The target was a TPM domain-containing protein from Gammaproteobacteria.

Target sequence: MAIGQAIERMDDRLDAIEASLAAAMPSRIVTRALKHYTEQTDADLTAGVVTIVSAGESGYNTGLGMAAREGVHRILLIGHLRVAEDTTGADIEAAELDLIEEIKAWARQDVQGMSISLDNVQHSRQLEHPYGWIVAYVDAGPPRSTTY

Starting antibody Fv, with heavy (HC) and light (LC) chains each numbered sequentially: VH: QVQLVQSGGEVKKPGASVKVSCKASGYTFTKYLISWVRQAPGQGLEWMGWIIPNNGKTNYEQKFQGRVTMTTDTSTGTAYMELRSLTSDDTAVYYCARINSVFGELSGVDYLDVWGQGTTVTVSS VL: DIQLTQSPDSLAVSLGERATINCKSSQSLVDDQTQLSGLAWYQQKPGQPPKLLIYWGFLRESGVPDRFSGSGSGTDFTLTISSLQAEDVAVYYCQQSVKLPYTFGGGTKVDIK

A model of the two together, with the target as the first chain:
């Protein structure tokens, strides 16, 4: 029922996104701490690790209305994954695509205190098997107006 | 705790060779590449090449091709760079540095996250 | 080879003031696979090895103070020190990893005015 109250601080937006992603994908590991893939356990990589990284904010325009000063916060969702060694590059790709679909589903709804737009997603080309990665580009903007 | 410790400084005559060692600790040596970078006195940084410790594959900058050999000893976690046919233009501090890759073994967005202390090589007649 | 041109070659900035260092690349540094920028910034103090500050053009390495920020994309990149401290006196280098050979900018010396 809460409407339109923007989360103004960038760090608080990341906290809200972290909580929202963790709720949407409870079998994955959601974190703010970016690590090299070899610094993560095989169990965590098999579950799939999603790391939230701030990539800056822009668009502090002075258009009509006060919310125009909030800007758009660009955020990276970086996924790290592993499959069994006795599989193929197609299997790691399938795991990447499954995670991408979860992110797409999450992004169809806004996070409280901000709007979410998924801009694009990149992923590995099977060459790091049994490891995989994805990177999703997300824009967090001011909350959308009420639906009516 | 991640550390790269290099061998001590050396004075060489023109035409000689030098071999610099770089001992890695605090991480899994075979999971990261090692790059070599040099810096002549009062000058900027110059990339020399990298080595993949896992398989020994190398890539050398063109000006060093034929004069440089990079190797590793994975049992001791040590990287080596040998530069042959030295001239006074090779007087420099030589650094090893770890290549960090968030996205696997190599990508176009890798960076040099840990550096050795440097090894001064002086080439004089 | 990708050439990196830093400007200025040197600058003097009063303590607590903003220092701005530019790095211009002869080619785009956007990586095809990830769409991130293959651009890093290093700090080097006299007699010391370089130290990583910023990678991907914008992301601070762990332990780097938040007065350091990186911005830019494509061919034009900026390192900003928002409030210069005495310990920030150093030479700063940009470096690209998008194409081999890796190349560095020529460096920018930062001093206190």
């Amino acid at each position: 029922m809460a409407i339109g109250q923007a989360i103004e601080r960038m760090d608080d937006r990341l906290d809200a996104i972290e909580a929202s992603l963790a709720a949407a994908m409870p079998s994955r590991i959601v974190t703010r701490a970016l690590k090299h893939y070899t610094e993560q356990t095989d169990a965590d990589l098999t579950a799939g690790v999603v790391t939230i990284v701030s990539a800056g904010e822009s668009g502090y325009n002075t258009g009509l209305g006060m919310a125009a000063r909030e800007g758009v916060h660009r955020i990276l969702l970086i996924g790290h994954l592993r499959v069994a060694e006795d599989t193929t590059g197609a299997d790691i790709e399938a795991a990447e695509l499954d995670l991408i679909e979860e992110i797409k589903a999450w992004a169809r709804q806004d996070v409280q205190g901000m709007s979410i737009s998924l801009d694009n997603v990149q992923h590995s080309r099977q060459l790091e098997h049994p490891y995989g990665w994805i990177v999703a580009y997300v824009d967090a903007g001011p909350p959308r107006s009420t639906t009516y | 705790q991640v550390q790269l410790v290099q061998s001590g400084g050396e004075v060489k005559k023109p035409g000689a060779s030098v071999k610099v060692s770089c001992k890695a600790s605090g991480y899994t040596f075979t999971k990261y590449l090692i790059s070599w970078v040099r810096q002549a006195p009062g000058q900027g940084l110059e990339w020399m090449g990298w080595i993949i410790p896992n398989n020994g594959k190398t890539n050398y900058e063109q000006k060093f091709q034929g004069r440089v050999t990079m190797t590793t000893d994975t049992s001791t976690g040590t990287a080596y760079m040998e530069l042959r046919s030295l001239t006074s233009d090779d007087t420099a501090v030589y650094y090893c540095a770890r290549i960090n890759s968030v996205f696997g073994e190599l990508s176009g967005v890798d960076y040099l996250d840990v550096w050795g202390q440097g090894t001064t090589v002086t080439v004089s007649s | 080879d990708i050439q990196l041109t830093q400007s200025p070659d040197s600058l003097a900035v009063s303590l607590g003031e903003r220092a701005t260092i530019n790095c211009k690349s002869s080619q785009s540094l956007v990586d095809d696979q990830t769409q991130l920028s293959g651009l890093a910034w290093y700090q080097q103090k006299p007699g010391q090895p370089p130290k990583l500050l910023i990678y991907w053009g914008f992301l601070r390495e762990s332990g780097v103070p938040d007065r350091f920020s990186g911005s830019g994309s494509g061919t034009d990149f900026t390192l900003t020190i928002s409030s210069l401290q005495a310990e920030d006196v150093a030479v700063y280098y940009c470096q690209q990893s998008v194409k081999l050979p890796y190349t560095f900018g020529g460096g920018t010396k930062v001093d206190i005015k």

Nothing was tested at the bench: every structure and every effect on binding was predicted by a model.

## Round 1

For the HC Y32G + LC T34S variant, the predicted strength of binding shrank. In the starting design, HC Y32 of CDR-H1 lay against target H36 and hydrogen-bonded to target E39. LC T34 of CDR-L1 rested on target W133, its backbone bonded to target Y137. The variant could not be placed reliably, but glycine can replace neither a ring nor a hydroxyl, making Y32G a plausible culprit.

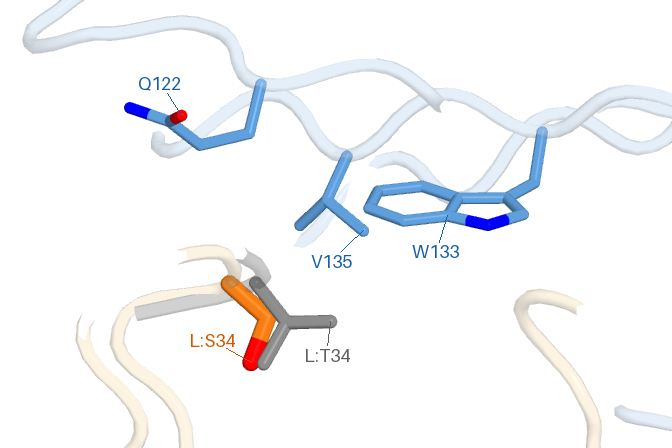
LC T34S near target Q122, W133 and V135, with the old side chain gray, the new one orange and target residues blue. Only one of the repeated predictions is pictured each time, with dashes for its possible hydrogen bonds; the text goes by what most predictions agree on, which may be fewer bonds.

## Round 2

With HC N100E + HC F103Y + HC L106M introduced, the computed affinity fell sharply. All three sat in CDR-H3. N100 and L106 had only grazed target H36 and E128, respectively, whereas F103 packed against target I78 and W133 and made a backbone hydrogen bond to the latter. No convincing pose emerged. A hydroxyl may be costly on that nonpolar surface, although the edits could not be separated.

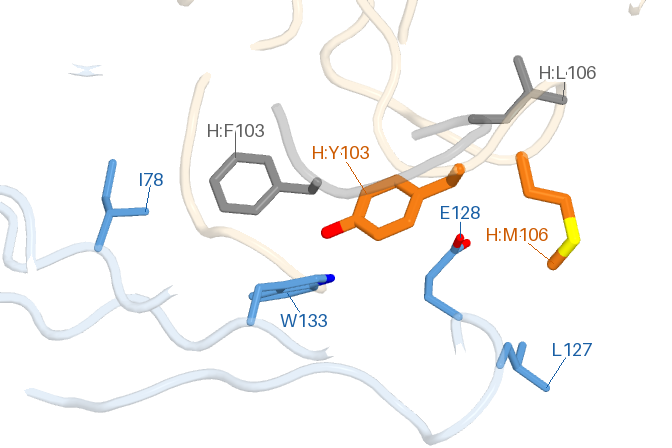
HC F103Y and HC L106M, laid onto the earlier design's pose, with target I78, L127, E128 and W133.

## Round 3

According to the prediction, the LC Q35L variant bound far worse than the incumbent, still the starting design. Q35, in CDR-L1, had lain against target Q122 and Y137, with a backbone hydrogen bond to Y137. Leucine is similar in size but lacks the polar amide. With the variant's placement uncertain, the contacts could not explain so large a drop.

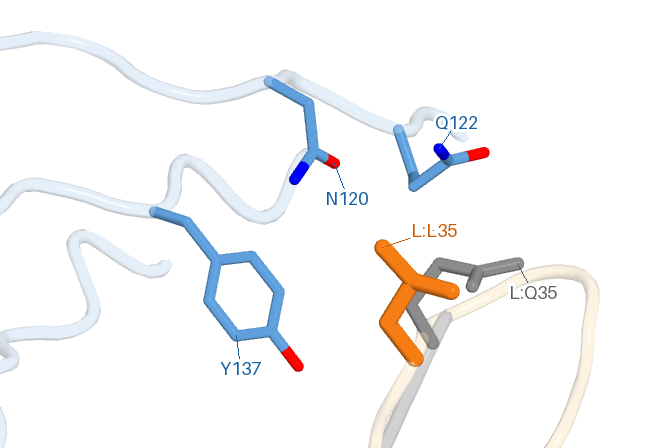
LC Q35L with target N120, Q122 and Y137.

## Round 4

Given HC K31Y + HC G104Y + LC Q33I, the binder was expected to bind worse. HC K31 had leaned on target T38, HC G104 had brushed target Y37 and E128, and LC Q33 had packed against target R125 and W133. The model found no dependable arrangement. Two new rings and a branched side chain may have fitted poorly where flexible or tiny residues had been.

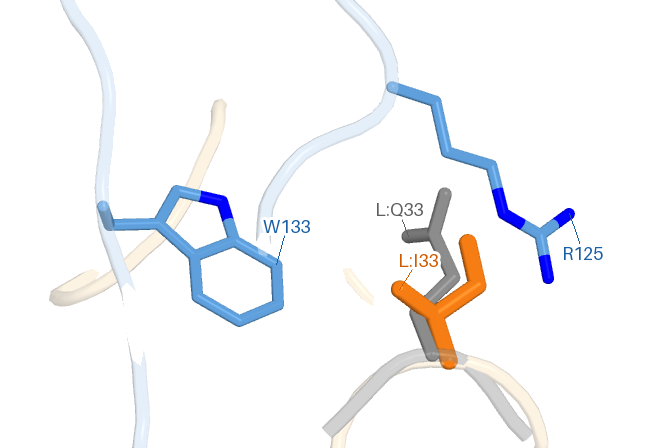
LC Q33I with target R125 and W133.

## Round 5

The binding outlook for HC E105P was likely positive. The glutamate, in CDR-H3, had made only glancing contact with target Y37 and E128; proline settled against Y37. Elsewhere, HC K31 gained a hydrogen bond to the backbone of target T38, and framework residue LC Y55 met target L34.

Proline stacks well on aromatic rings and restricts its own backbone, so it may have both added packing and steadied the loop. Removing a negative charge near target E128 may also have helped. This variant became the incumbent.

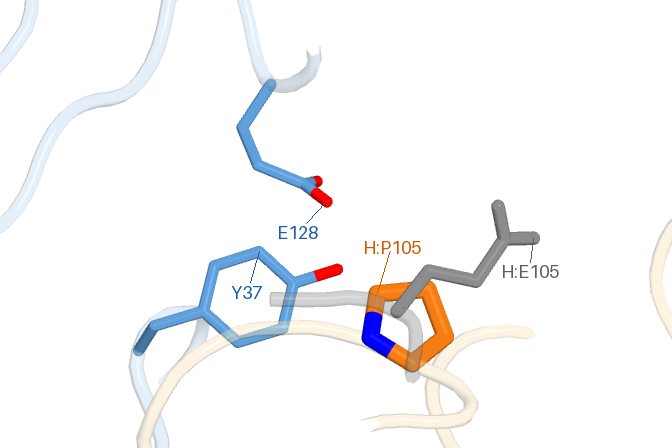
HC E105P with target Y37 and E128.

## Round 6

For HC G104L + LC T34S, the short version was likely worse binding. LC S34 preserved threonine's packing on target W133 and its backbone bond to target Y137. HC L104 reached target E128, but HC P105 left target Y37 and LC Y55 left target L34. Bulk at HC 104 seemed the likelier cause, trading nonpolar packing for a poor match between leucine and an acidic residue.

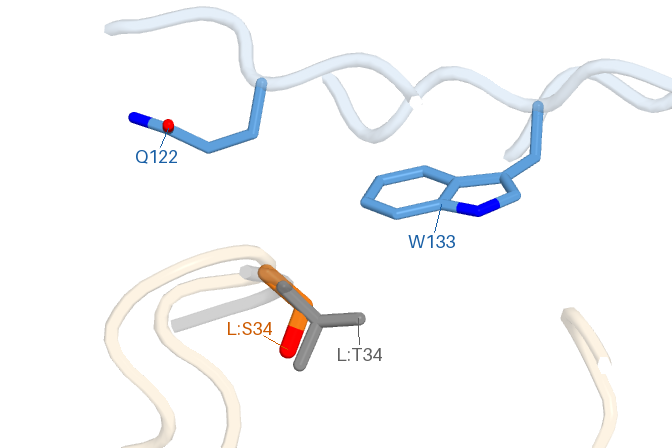
LC T34S with target Q122 and W133.

## Round 7

For the LC Q35L variant, now built on HC E105P, the modelled strength of binding persisted. Leucine still touched target Q122 but gave up both the packing and the backbone bond with target Y137, apparently at little net cost. The contrast with round 3 showed how much an edit's predicted effect can depend on its background. The incumbent stayed.

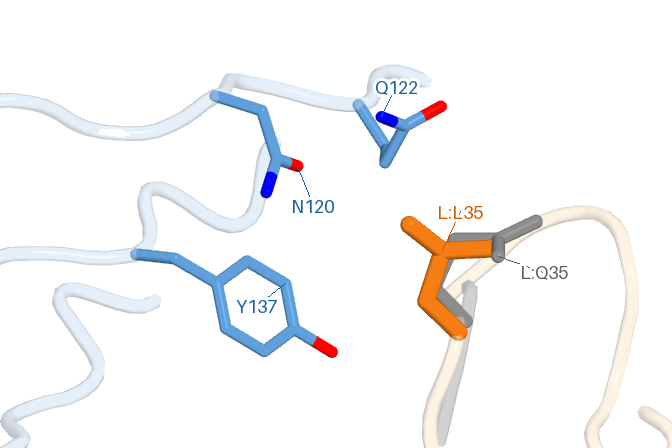
LC Q35L beside target N120, Q122 and Y137.

## Round 8

With HC G104Y + LC F58I introduced, the predicted affinity dropped steeply. In CDR-L2, isoleucine maintained phenylalanine's contact with target A55. HC Y104 packed against target Y37, while HC P105 lost that same partner. HC V102 also parted from target L34, and HC K31 lost its bond to the backbone of target T38. The tyrosine may have displaced CDR-H3, though losing the LC ring could have contributed.

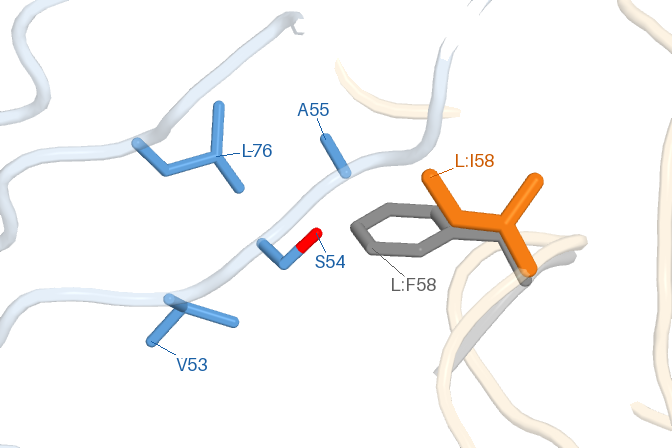
LC F58I with target V53, S54, A55 and L76.

## Round 9

The model had the HC K31R + LC F58G variant binding far worse than the incumbent. Arginine stayed on target T38 but lost the bond to its backbone, instead packing against and hydrogen-bonding to target Y131. Glycine left target A55 uncovered. LC L36 picked up target L76, yet HC V102 and HC P105 lost target L34 and Y37, respectively. The new contacts apparently could not offset the lost nonpolar packing.

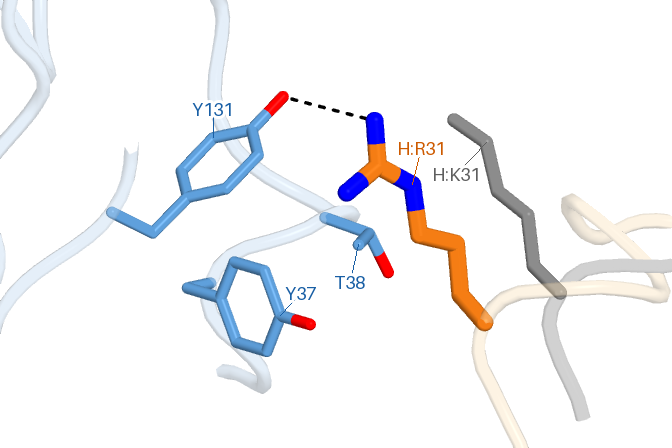
HC K31R with target Y37, T38 and Y131.

## Round 10

Given HC K31R + HC F103Y, the binder was predicted to bind much more weakly. In the incumbent, HC K31 held target T38, and HC F103 nestled against target I78, W133 and V135. The variant had no trustworthy pose. Arginine had still allowed one in round 9, so suspicion fell on tyrosine's hydroxyl in these hydrophobic surroundings.

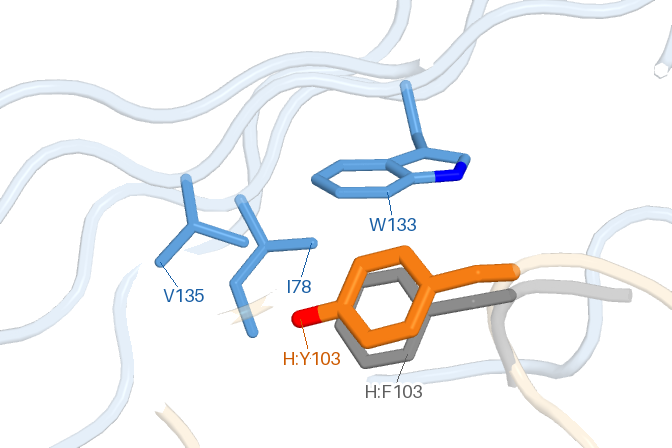
HC F103Y with target I78, W133 and V135.

## Round 11

The binding outlook for HC V102A + HC F103Y + LC Y55F was likely strongly negative. HC V102 and LC Y55 had both packed against target L34, and the valine's backbone had bonded to target H80. The edits trimmed both side chains and again added a hydroxyl at HC 103. As with every F103Y variant, the complex remained unresolved, although that edit was never tried alone.

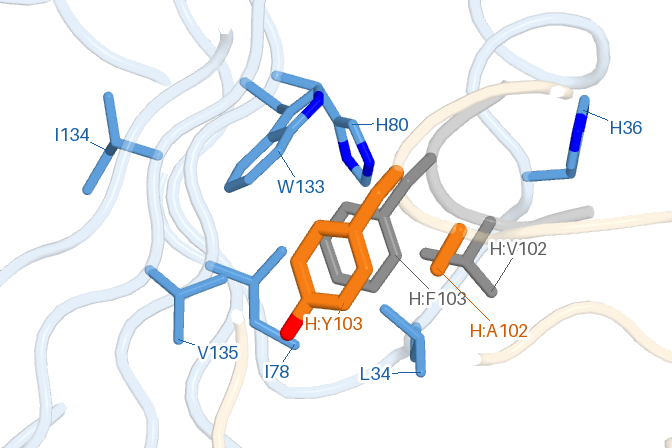
HC F103Y and HC V102A with target L34, H36, I78, H80, W133 and V135.

## Round 12

For HC K31S + HC S101A + HC V102A, the prediction in brief was worse binding. Alanine at HC 101 retained the hydrogen bond to target H36, which needed only the binder's backbone. Serine at HC 31 touched target T38 without bonding to it. Alanine at HC 102 lost target L34 and the bond to target H80, and merely skimmed target H36, Y37 and H80. HC P105 slipped off Y37, suggesting that a larger residue at 102 helped seat the loop.

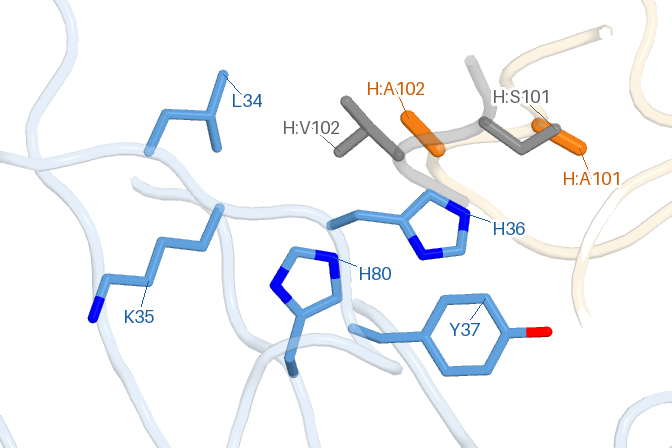
HC V102A and HC S101A with target L34, K35, H36, Y37 and H80.

## Round 13

For the HC Y32F + LC F58Y variant, the computed strength of binding shrank greatly. One edit removed the hydroxyl that presumably linked HC Y32 to target E39; the other added one to the ring lying on nonpolar target A55. Either could have been unfavorable, and no pose was firm enough to tell them apart.

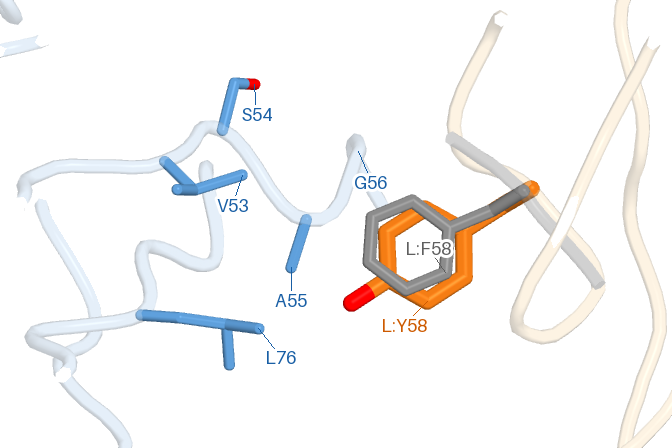
LC F58Y with target V53, S54, A55, G56 and L76.

## Round 14

With HC V102I + HC Y111F introduced, the modelled affinity rose. Isoleucine kept valine's packing on target L34 and its backbone bond to target H80, and added a backbone-to-backbone hydrogen bond with target Y37. LC Y55 lost touch with target L34. HC 111, also in CDR-H3, had no lasting target contact before or after.

The extra carbon at 102 may have seated the backbone more snugly, but an indirect effect of Y111F could not be excluded. Both edits passed into the new incumbent.

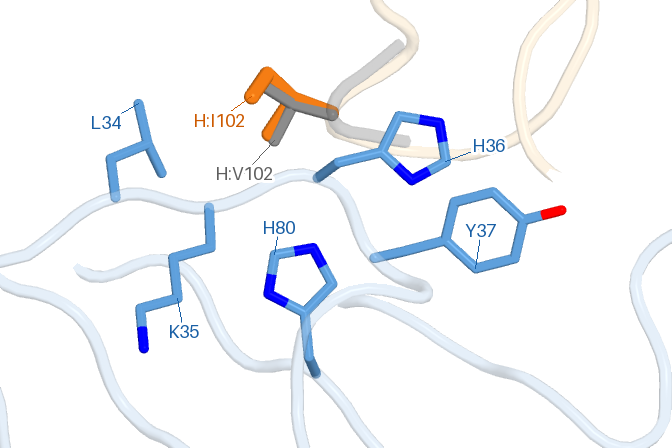
HC V102I with target L34, K35, H36, Y37 and H80.

## Round 15

By the model's estimate, the HC G104S + LC D32Q + LC L59I variant bound worse than the incumbent. Serine gained packing and a hydrogen bond with target E128, and isoleucine kept leucine's place on target V53. Glutamine lost aspartate's faint contact with target R125. The contacts did not readily explain the decline; lost charge attraction or lost glycine flexibility might have outweighed the new bond.

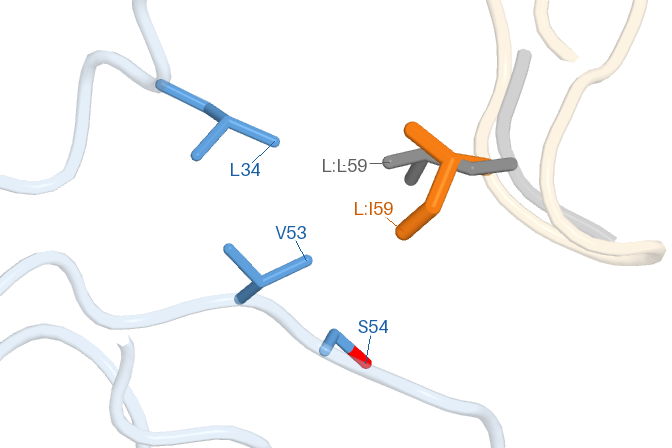
LC L59I with target L34, V53 and S54.

## Round 16

Given HC K31D + LC Q35L + LC S37D, the binder was expected to bind better. Aspartate at HC 31 still packed on target T38 and hydrogen-bonded to it, replacing lysine's bond to its backbone, despite bringing a like charge near target E39. LC L35 again kept target Q122 and released target Y137. LC 37 made no stable contact as either residue.

Q35L alone had been neutral in round 7, hinting that one or both aspartates mattered, but neither was isolated. All three edits were carried forward.

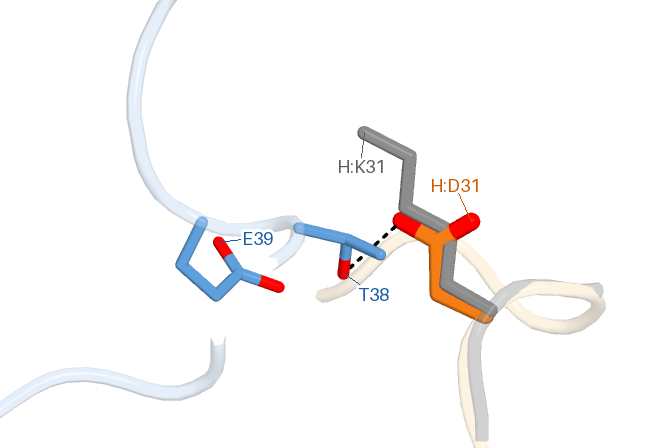
HC K31D with target T38 and E39.

## What the predictions favor

The best design carried HC K31D + HC V102I + HC E105P + HC Y111F + LC Q35L + LC S37D. It was predicted to bind far better than the start, with moderate confidence in its interface.

Final sequence: VH: QVQLVQSGGEVKKPGASVKVSCKASGYTFTDYLISWVRQAPGQGLEWMGWIIPNNGKTNYEQKFQGRVTMTTDTSTGTAYMELRSLTSDDTAVYYCARINSIFGPLSGVDFLDVWGQGTTVTVSS VL: DIQLTQSPDSLAVSLGERATINCKSSQSLVDDQTLLDGLAWYQQKPGQPPKLLIYWGFLRESGVPDRFSGSGSGTDFTLTISSLQAEDVAVYYCQQSVKLPYTFGGGTKVDIK

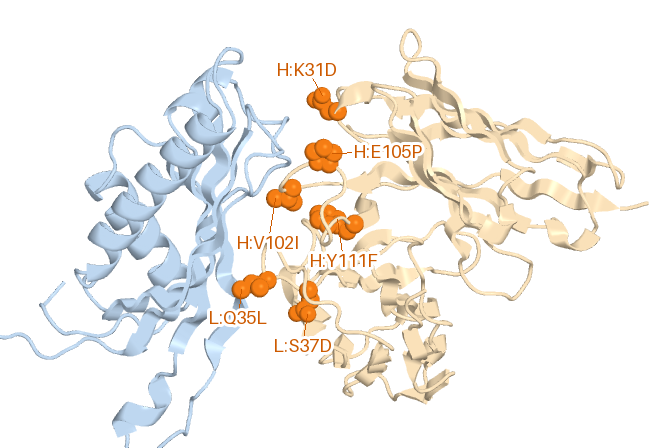
The whole final complex, with the target pale blue, the binder pale orange and side chains that differ from the start as orange spheres.

The predictions favored a nonpolar CDR-H3: isoleucine at HC 102 on target L34, phenylalanine at HC 103 on target I78, W133 and V135, and proline at HC 105 on target Y37. Proline was the only gain traced to a single edit. Backbone bonds from HC 101 and 102 to target H36, Y37 and H80 secured the loop. Alongside it, the model favored keeping HC Y32 for target H36 and E39, and a hydrogen-bonding partner for target T38, such as aspartate, at HC 31.

On the light chain, Q33 and T34 covered target W133, with Q33 also meeting target R125 and the T34 backbone bonding to target Y137. LC 35 accepted glutamine or, once HC P105 was present, leucine against target Q122. Hydrophobic LC W56, F58 and L59 covered target L34, I78, A55 and V53.

Although the evidence came from combined edits, the predictions argued against tyrosine at HC 103, alanine at HC 102, and replacing HC G104, HC Y32 or LC F58. They also disfavored new peripheral contacts that came at the expense of CDR-H3's hold on target L34 and Y37.